The target was a PARP-type domain-containing protein, possibly a single domain of it.

Target sequence: MFISETKHTARKAHRCDYCRGTIPAGTSYLNISGKWQGDFYSARGHTDCRDLWLALYDEYADHGEGMAFDLPEVISDLVSPQEAQESLDAQRGYFPHAVNRLEWSLRRWLADDDAEGGAHV

Starting nanobody, numbered sequentially like the target: EVQLVESGGGLVQAGGSLGLSCSASGLSFSLSAMGWYRQAPGKQREFVARIYISGTTMYADTVKGRFTISRDNAKNTVYLQMNSLKPEDTAVYYCSSLDFFGQEYWGQGTLVTVSS

Predicted starting complex, target first:
């Protein structure tokens, strides 16, 4: 396994691979890339979104199976909106800006009382 | 190859203090979340403290206010300062790391015994 992790200053706006939020031009971000189990993985994101990913990995992926970098996808696939909100509320004191961006990305799903989501109901 | 080596464990009286350290190699230390877990005899391993890449710290409720995690990225070392120790803190303390893919790495542990 080989991992390369570097810090950059954005020359133009980018999309964070963790939260789907914007990394504005002129701001700092992390670029992570490497090979694991024969596959190449890469992610660009806010430093605090990387930390939130690690915190949620400890909670969701404690079986060593790995976890995708895209947190909106991971969360909406694994837990209910209520469970997600509880988890995000627990993390807000530690990673307030990452949580806010992630909540924005999930806003329709979190507010869905009755299947505004992908199910027909 | 990731190696985590704890040191500083020992016997201490209740109310006393003890500092643990963990030297790390084979990882990008400054870009890794580092932590401490502990395991008392016959019990499951439990979370104690973590320090994230940004410097954000997290503690188990049972140690808040008594324990302090810190790191020195120049030395690839994470520390756990333990104050106001109680007999219930007796355990093997393990250094931990989460890598790029969320894979956990563990040290061999260091024994802390708190006597009354």
């Amino acid at each position: 396994m080989f991992i390369s992790e570097t810090k950059h200053t954005a020359r133009k706006a980018h999309r964070c691979d963790y939260c789907r939020g914007t990394i504005p031009a002129g701001t700092s971000y992390l670029n992570i890339s490497g090979k694991w189990q024969g596959d190449f993985y890469s992610a660009r994101g806010h430093t605090d979104c990387r930390d939130l990913w690690l915190a949620l990995y400890d909670e969701y992926a404690d079986h060593g199976e790995g976890m995708a970098f895209d947190l909106p996808e991971v969360i909406s696939d694994l837990v209910s909106p209520q469970e997600a909100q509880e988890s995000l509320d627990a993390q807000r004191g530690y990673f307030p800006h990452a949580v806010n961006r992630l909540e924005w990305s999930l806003r329709r799903w979190l507010a869905d009382d009755d299947a505004e989501g992908g199910a027909h109901v | 190859e990731v190696q985590l080596v704890e040191s500083g464990g020992g016997l201490v009286q209740a109310g006393g203090s003890l500092g643990l350290s963990c030297s790390a190699s084979g990882l990008s230390f400054s870009l890794s979340a580092m932590g401490w877990y502990r395991q008392a005899p016959g019990k499951q391993r439990e979370f104690v403290a973590r320090i994230y890449i940004s410097g954000t710290t997290m503690y188990a409720d049972t140690v808040k206010g008594r324990f302090t995690i810190s790191r020195d990225n120049a030395k690839n070392t994470v520390y756990l300062q333990m104050n106001s120790l109680k007999p219930e803190d007796t355990a093997v303390y393990y250094c931990s790391s989460l890598d790029f893919f969320g894979q956990e790495y563990w040290g061999q542990g260091t024994l802390v015994t708190v006597s009354s």

All structures, and every verdict on whether a change strengthened, weakened or preserved binding, were computed rather than measured.

## Variant 1: Positions 54 and 100

S54F+F100L ranked far worse than the starting design. In the binder's CDR2, Ser54 had hydrogen-bonded to target Asp51, which a phenylalanine side chain cannot do. In CDR3, Phe100 had lain against target Ile3, Ile32, Ser33, Tyr41 and Phe69. The variant could not be placed reliably, leaving the cause uncertain.

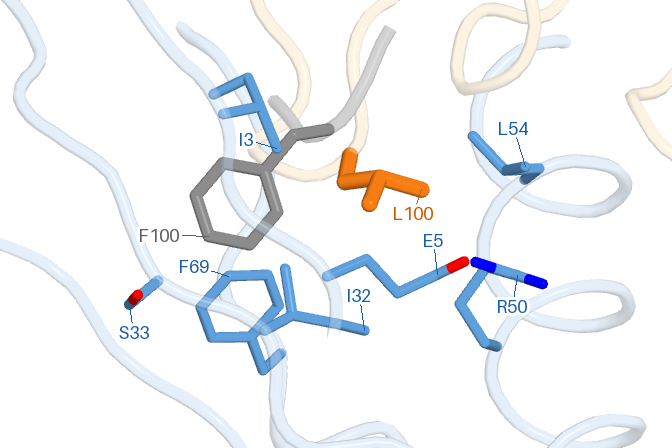
F100L near target Ile3, Ile32 and Phe69, with the old side chain gray, the new one orange and target residues blue. These views use one predicted model apiece and draw its polar contacts as dashes; the discussion ignores those that don't recur across predictions.

## Variant 2: Positions 50 and 101

R50Y+F101I was a poorer predicted binder than the starting design. The binder's Arg50 had formed a salt bridge with target Asp58, whereas neutral tyrosine found no lasting partner. Phe101 had spread across target Met1, Ile3, Lys35, Trp36 and Tyr41. Isoleucine retained only Trp36 and added a backbone hydrogen bond to target Tyr57. Either loss could have mattered.

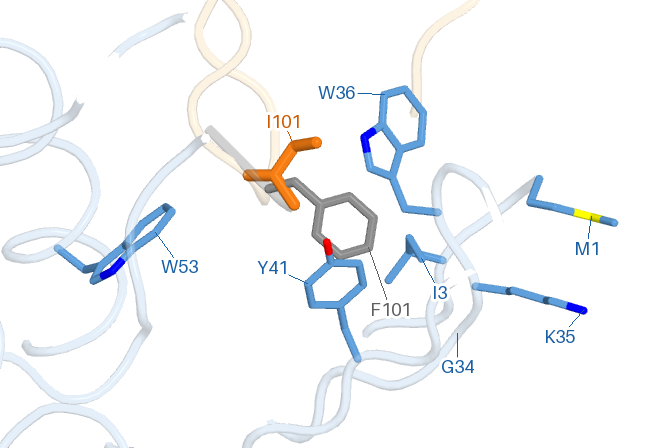
F101I beside target Ile3, Trp36 and Tyr41.

## Variant 3: Position 100

F100A ranked better and became the incumbent, the best design so far. Alanine touched only target Glu5 and Ile32, giving up most of the ring's contacts. However, binder Leu31 gained a backbone hydrogen bond to target Arg50, binder Ile53 packed against that arginine, and Phe101 reached target Gly34. Removing bulk may have let these neighbors settle more comfortably.

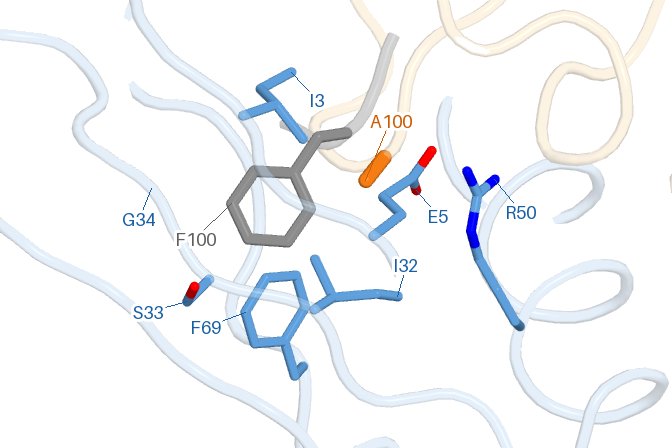
F100A with target Ile3, Glu5 and Ile32.

## Variant 4: Positions 52 and 100

Y52L+A100Q fell far below the incumbent in the ranking. The binder's Tyr52 had rested on target Asp51, Ala55 and Phe95. Glutamine may have been too long or polar for alanine's place beside target Ile32, but no dependable pose emerged to show this.

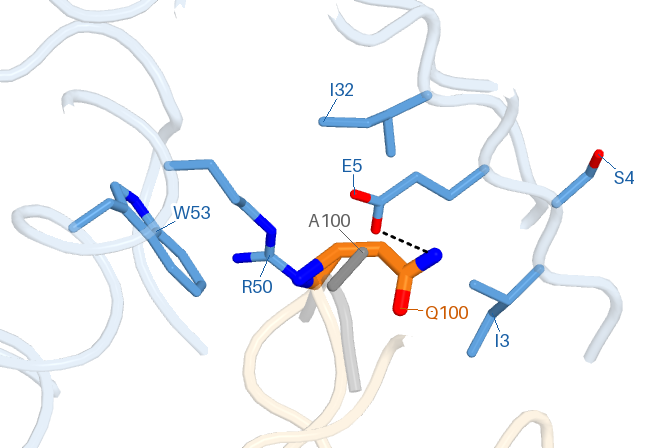
A100Q near target Glu5, Ile32 and Arg50.

## Variant 5: Positions 101 and 102

F101G+G102K gave a poorer predicted binder. Glycine kept none of Phe101's packing on target Ile3, Gly34, Trp36, Tyr41 and Phe69. Lys102 leaned on target Tyr57, which Gly102 had only grazed, but this probably could not make up for vacating a largely hydrophobic patch.

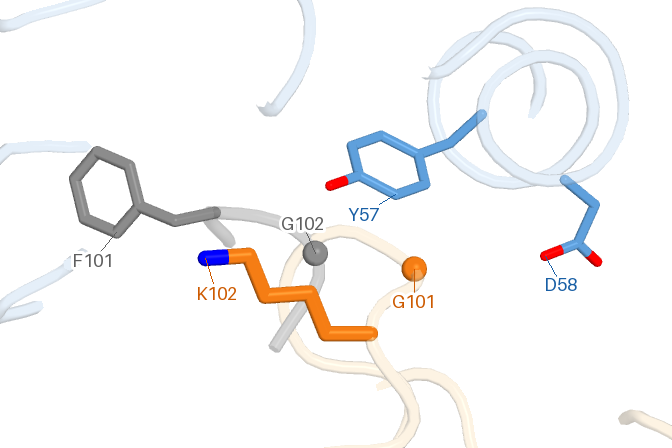
F101G+G102K near target Tyr57 and Asp58, with the old binder overlaid on the new pose.

## Variant 6: Positions 54 and 101

With S54R+F101R, the design ranked far worse. Binder Arg54 kept the backbone bond to target Asp51 but traded serine's side-chain bond for contacts with target Thr47 and Asp48. Arg101 still touched target Ile3, Trp36 and Tyr41, though not Gly34 or Phe69. The pose shifted, perhaps because a charged group suited the aromatic patch poorly.

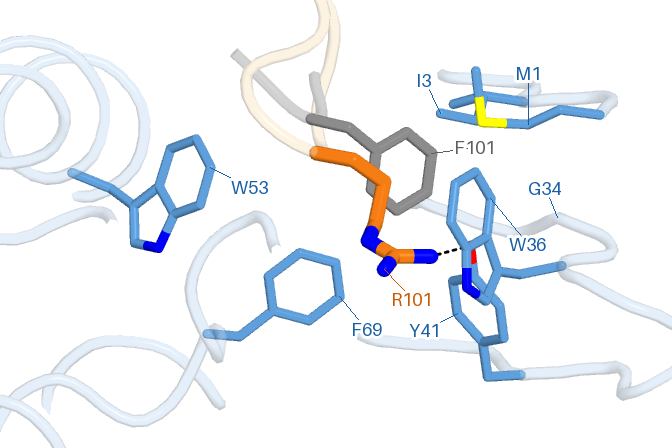
F101R among target Ile3, Trp36, Tyr41 and Phe69.

## Variant 7: Positions 52 and 53

Y52L+I53P was a better predicted binder and replaced the incumbent. Binder Leu52 kept tyrosine's contacts with target Asp51 and Phe95. Proline, which lacks a backbone NH, gave up Ile53's hydrogen bond to Asp51 and packed on target Arg50 and Leu54.

Elsewhere, binder Ala33 met target Leu54, Met58 met target Ala55, and Tyr37 hydrogen-bonded to target Asp58. A snugger, stiffer CDR2 may have outweighed the loss of several backbone bonds. Y52L had also appeared in variant 4, casting suspicion on A100Q there, although neither comparison isolated a substitution.

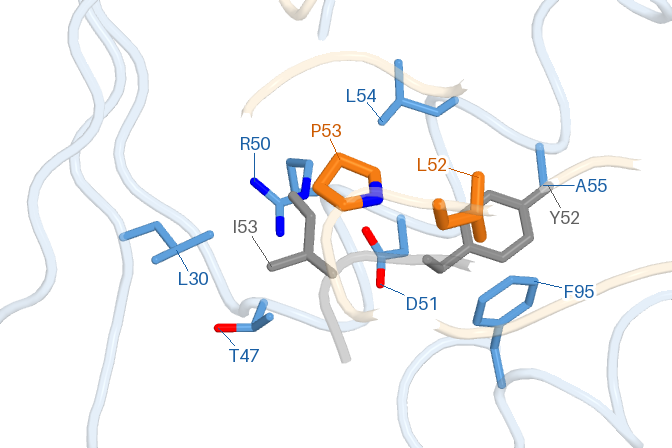
Y52L+I53P against target Arg50, Asp51, Leu54 and Phe95.

## Variant 8: Positions 53 and 98

P53M+L98D ranked far worse than the new incumbent. Binder Pro53 and Leu98 had both packed on target Leu54, with Leu98 also reaching target Tyr57. Methionine removed proline's constraint, and aspartate put a charge at a hydrophobic contact. Both were plausible liabilities, but the variant had no trustworthy pose.

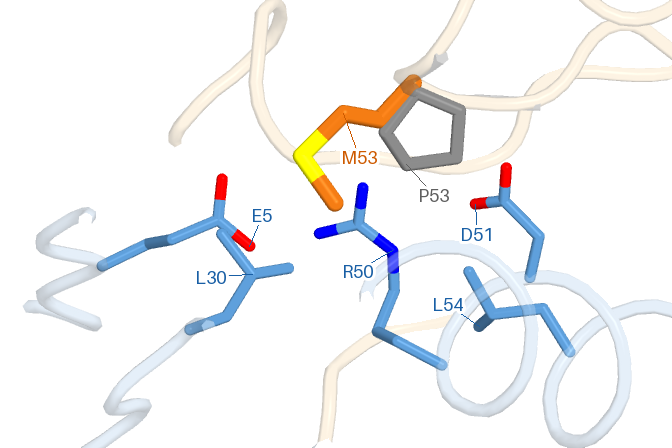
P53M near target Arg50 and Leu54, with the variant overlaid on the earlier design's pose.

## Variant 9: Positions 52 and 53

L52E+P53N was a far poorer predicted binder, and its placement was unresolved. Polar side chains replaced the binder's nonpolar contacts with target Phe95 and Leu54. Glutamate might also have been repelled by target Asp51, against which leucine had rested.

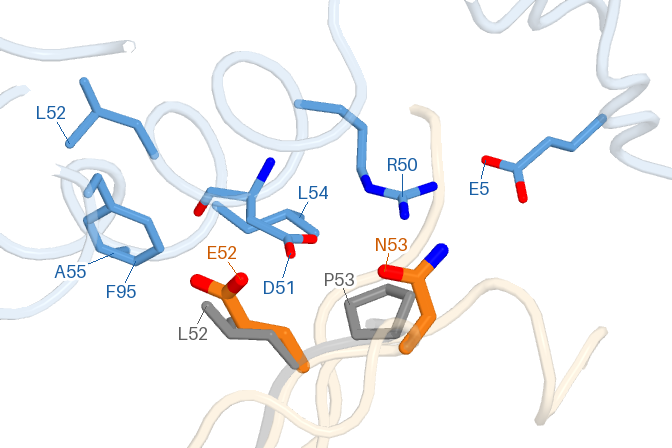
L52E+P53N near target Asp51, Leu54 and Phe95, with the variant superimposed on the earlier design's pose.

## Variant 10: Positions 57 and 102

T57F+G102Y ranked far worse. Binder position 57 only brushed target Tyr94, before and after. Tyr102 exchanged glycine's backbone hydrogen bond to target Tyr57 for a bond to the backbone of target Trp53, and packed on target Trp53, Leu54, Tyr57 and Ala61. Phe101 lost target Ile32 but gained Met67. These contacts did not explain so large a drop.

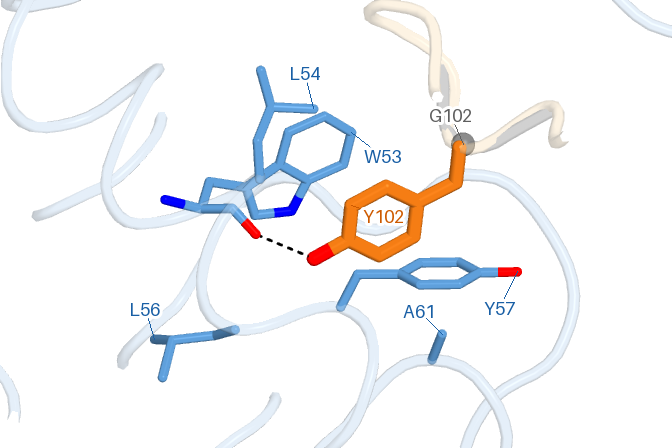
G102Y beside target Trp53, Leu54, Tyr57 and Ala61.

## Variant 11: Position 102

G102I alone produced a far poorer predicted binder. Isoleucine packed on target Trp53, Tyr57 and His63, but the backbone bond to Tyr57 disappeared, and binder Phe101 again lost target Ile32. Together with the lysine and tyrosine variants, this suggested that CDR3 needed glycine's small size or backbone freedom here.

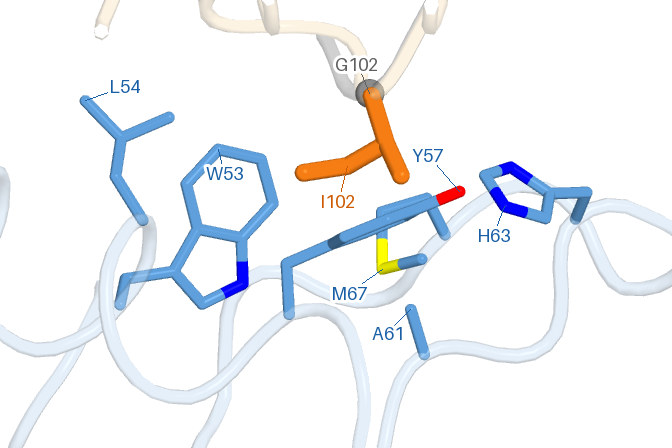
G102I beside target Trp53, Tyr57 and His63.

## Variant 12: Positions 99 and 101

D99L+F101P ranked below the incumbent. Binder Leu99 kept aspartate's contact with target Ile3 and added a backbone bond to target Arg50. Pro101 touched just target Trp53 and Phe69, abandoning Ile3, Ile32, Ser33, Gly34 and Tyr41. Although binder Ala100 and Gln103 picked up Tyr41, they probably could not replace the aromatic ring.

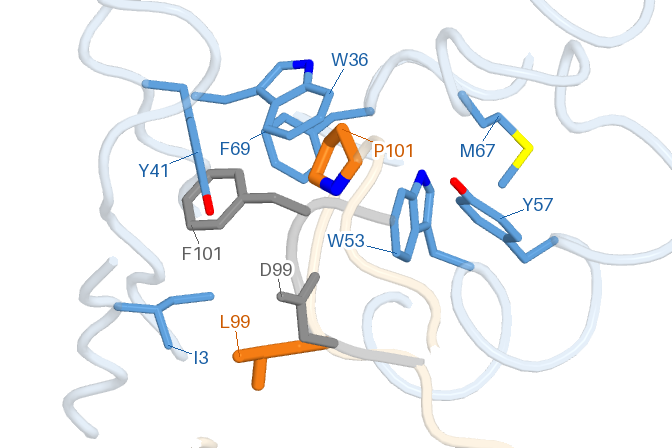
D99L+F101P near target Ile3, Trp53 and Phe69.

## Variant 13: Positions 58 and 104

M58Q+E104K, a better predicted binder, took over as incumbent. Binder Gln58 gave up methionine's packing on target Ala55 and Phe95, but kept Tyr94 and hydrogen-bonded to target Gln91. In CDR3, Glu104 had sat near the like-charged target Asp58. Lysine formed a salt bridge there and packed on target His63.

Turning repulsion into attraction was a plausible source of the gain, though the two substitutions were not separated. Gly102 lost its backbone bond to target Tyr57, so that bond was apparently dispensable.

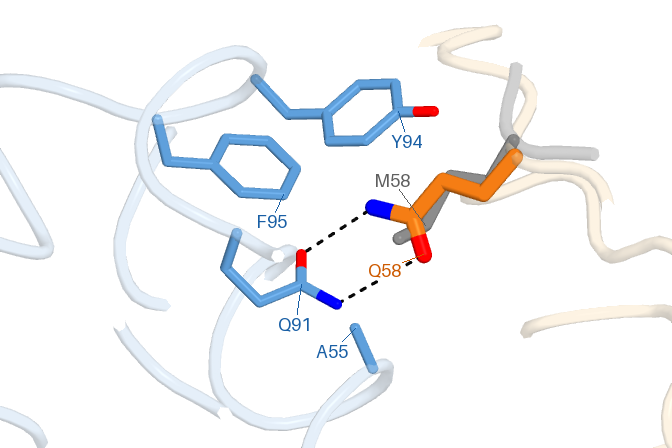
M58Q with target Gln91, Tyr94 and Phe95.

## Variant 14: Positions 54 and 101

S54R+F101Y ranked about level with the incumbent, which was retained. Binder Arg54 replaced serine's hydrogen bond with salt bridges to target Asp51 and Glu5, but approached the positive target Arg50. Tyr101 kept packing on target Ile3, Trp36 and Met67, lost Tyr41 and Phe69, and hydrogen-bonded to the backbone of target Phe2 and Lys35. Gains and losses may have balanced. In this background, at least, arginine at 54 was tolerated.

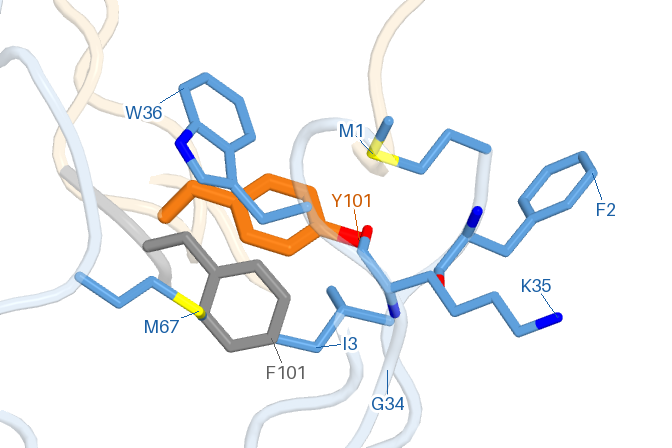
F101Y with target Phe2, Ile3, Lys35 and Trp36.

## Variant 15: Positions 58 and 100

Q58I+A100V was a poorer predicted binder. Isoleucine packed on target Tyr94 and Phe95 but could not keep glutamine's bond to target Gln91. Valine touched target Ile3, Ile32, Arg50 and Leu54, where alanine had touched only Ile3. The lost bond or crowding at binder position 100 could have been responsible.

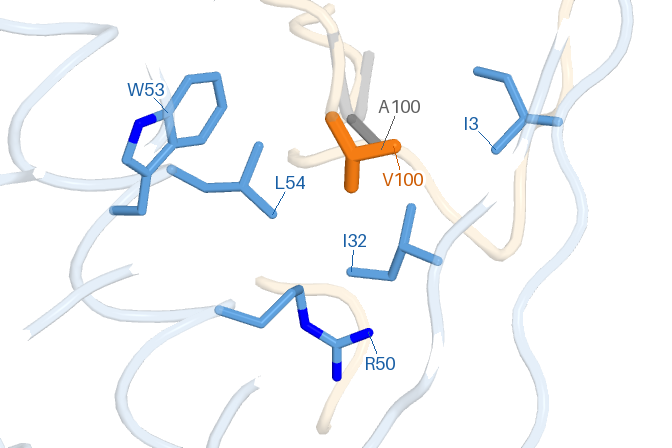
A100V among target Ile3, Ile32, Arg50 and Leu54.

## Variant 16: Positions 58 and 104

Q58T+K104T ranked far worse. The shorter binder Thr58 lost the bond to target Gln91 and scarcely reached Tyr94. Thr104 held no stable contact, forfeiting the salt bridge to target Asp58 and the packing on His63. Both positions seemed to benefit from a long polar side chain.

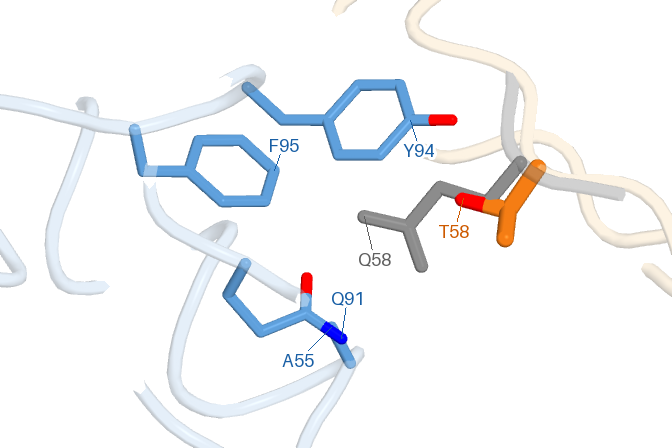
Q58T near target Gln91 and Tyr94.

## Variant 17: Positions 28 and 52

S28G+L52I ranked worse than the incumbent. In CDR1, Ser28 had only skimmed target Ile3, and glycine made no consistent contact. Binder Ile52 kept target Asp51 and gained Leu54 and Ala55, but lost Phe95. Branching nearer the backbone may have cost it that reach, though extra CDR1 flexibility could also have contributed.

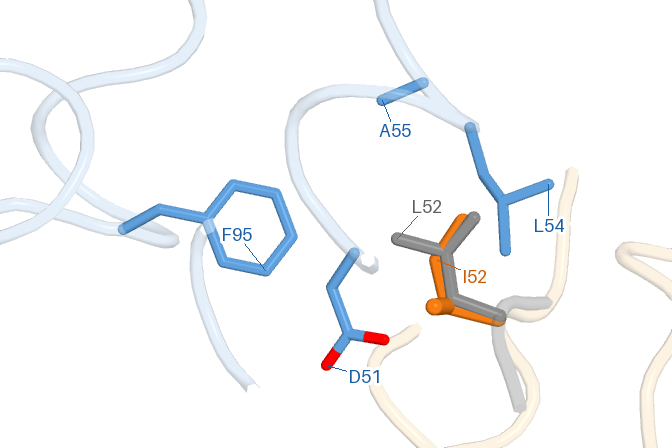
L52I with target Asp51, Leu54, Ala55 and Phe95.

## What the predictions favored

The best design was variant 13, carrying Y52L+I53P+M58Q+F100A+E104K. It ranked far better than the start, and its interface was predicted with confidence.

Final sequence: EVQLVESGGGLVQAGGSLGLSCSASGLSFSLSAMGWYRQAPGKQREFVARILPSGTTQYADTVKGRFTISRDNAKNTVYLQMNSLKPEDTAVYYCSSLDAFGQKYWGQGTLVTVSS

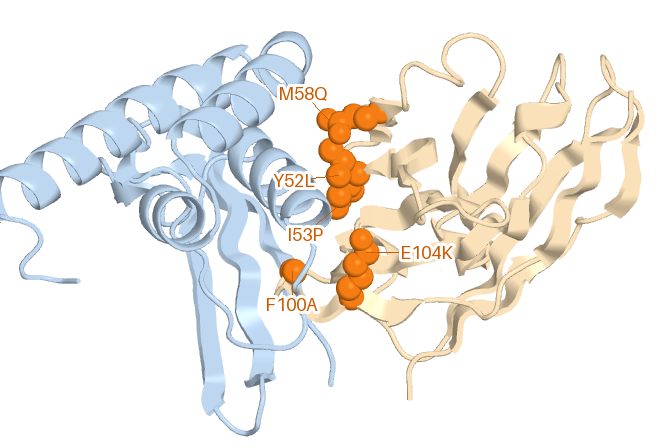
The final complex, with the target pale blue, the binder pale orange and the substituted side chains as orange spheres.

Along the target's helices, the predictions favored nonpolar packing flanked by matched polar groups. Binder Ala33, Pro53 and Leu98 gathered around target Leu54, while Leu52 and Thr56 met target Phe95. Target Asp58 paired with the binder's positive Arg50 and Lys104 and its hydrogen-bonding Tyr37. Binder Ser54 bonded to target Asp51, and Gln58 had the length and polarity to reach target Gln91.

At the patch formed by target Ile3, Trp36, Tyr41, Met67 and Phe69, the predictions favored an aromatic ring at binder position 101 between two small residues, Ala100 and Gly102. Only the preferences at 100 and 102 were supported by single substitutions.

The models argued against bulk on either side of that ring, nonaromatic replacements for it, polar side chains at binder positions 52 and 53, and negative charge at binder positions 98 and 104, near target Asp58. Additional contacts did not by themselves make a better predicted binder.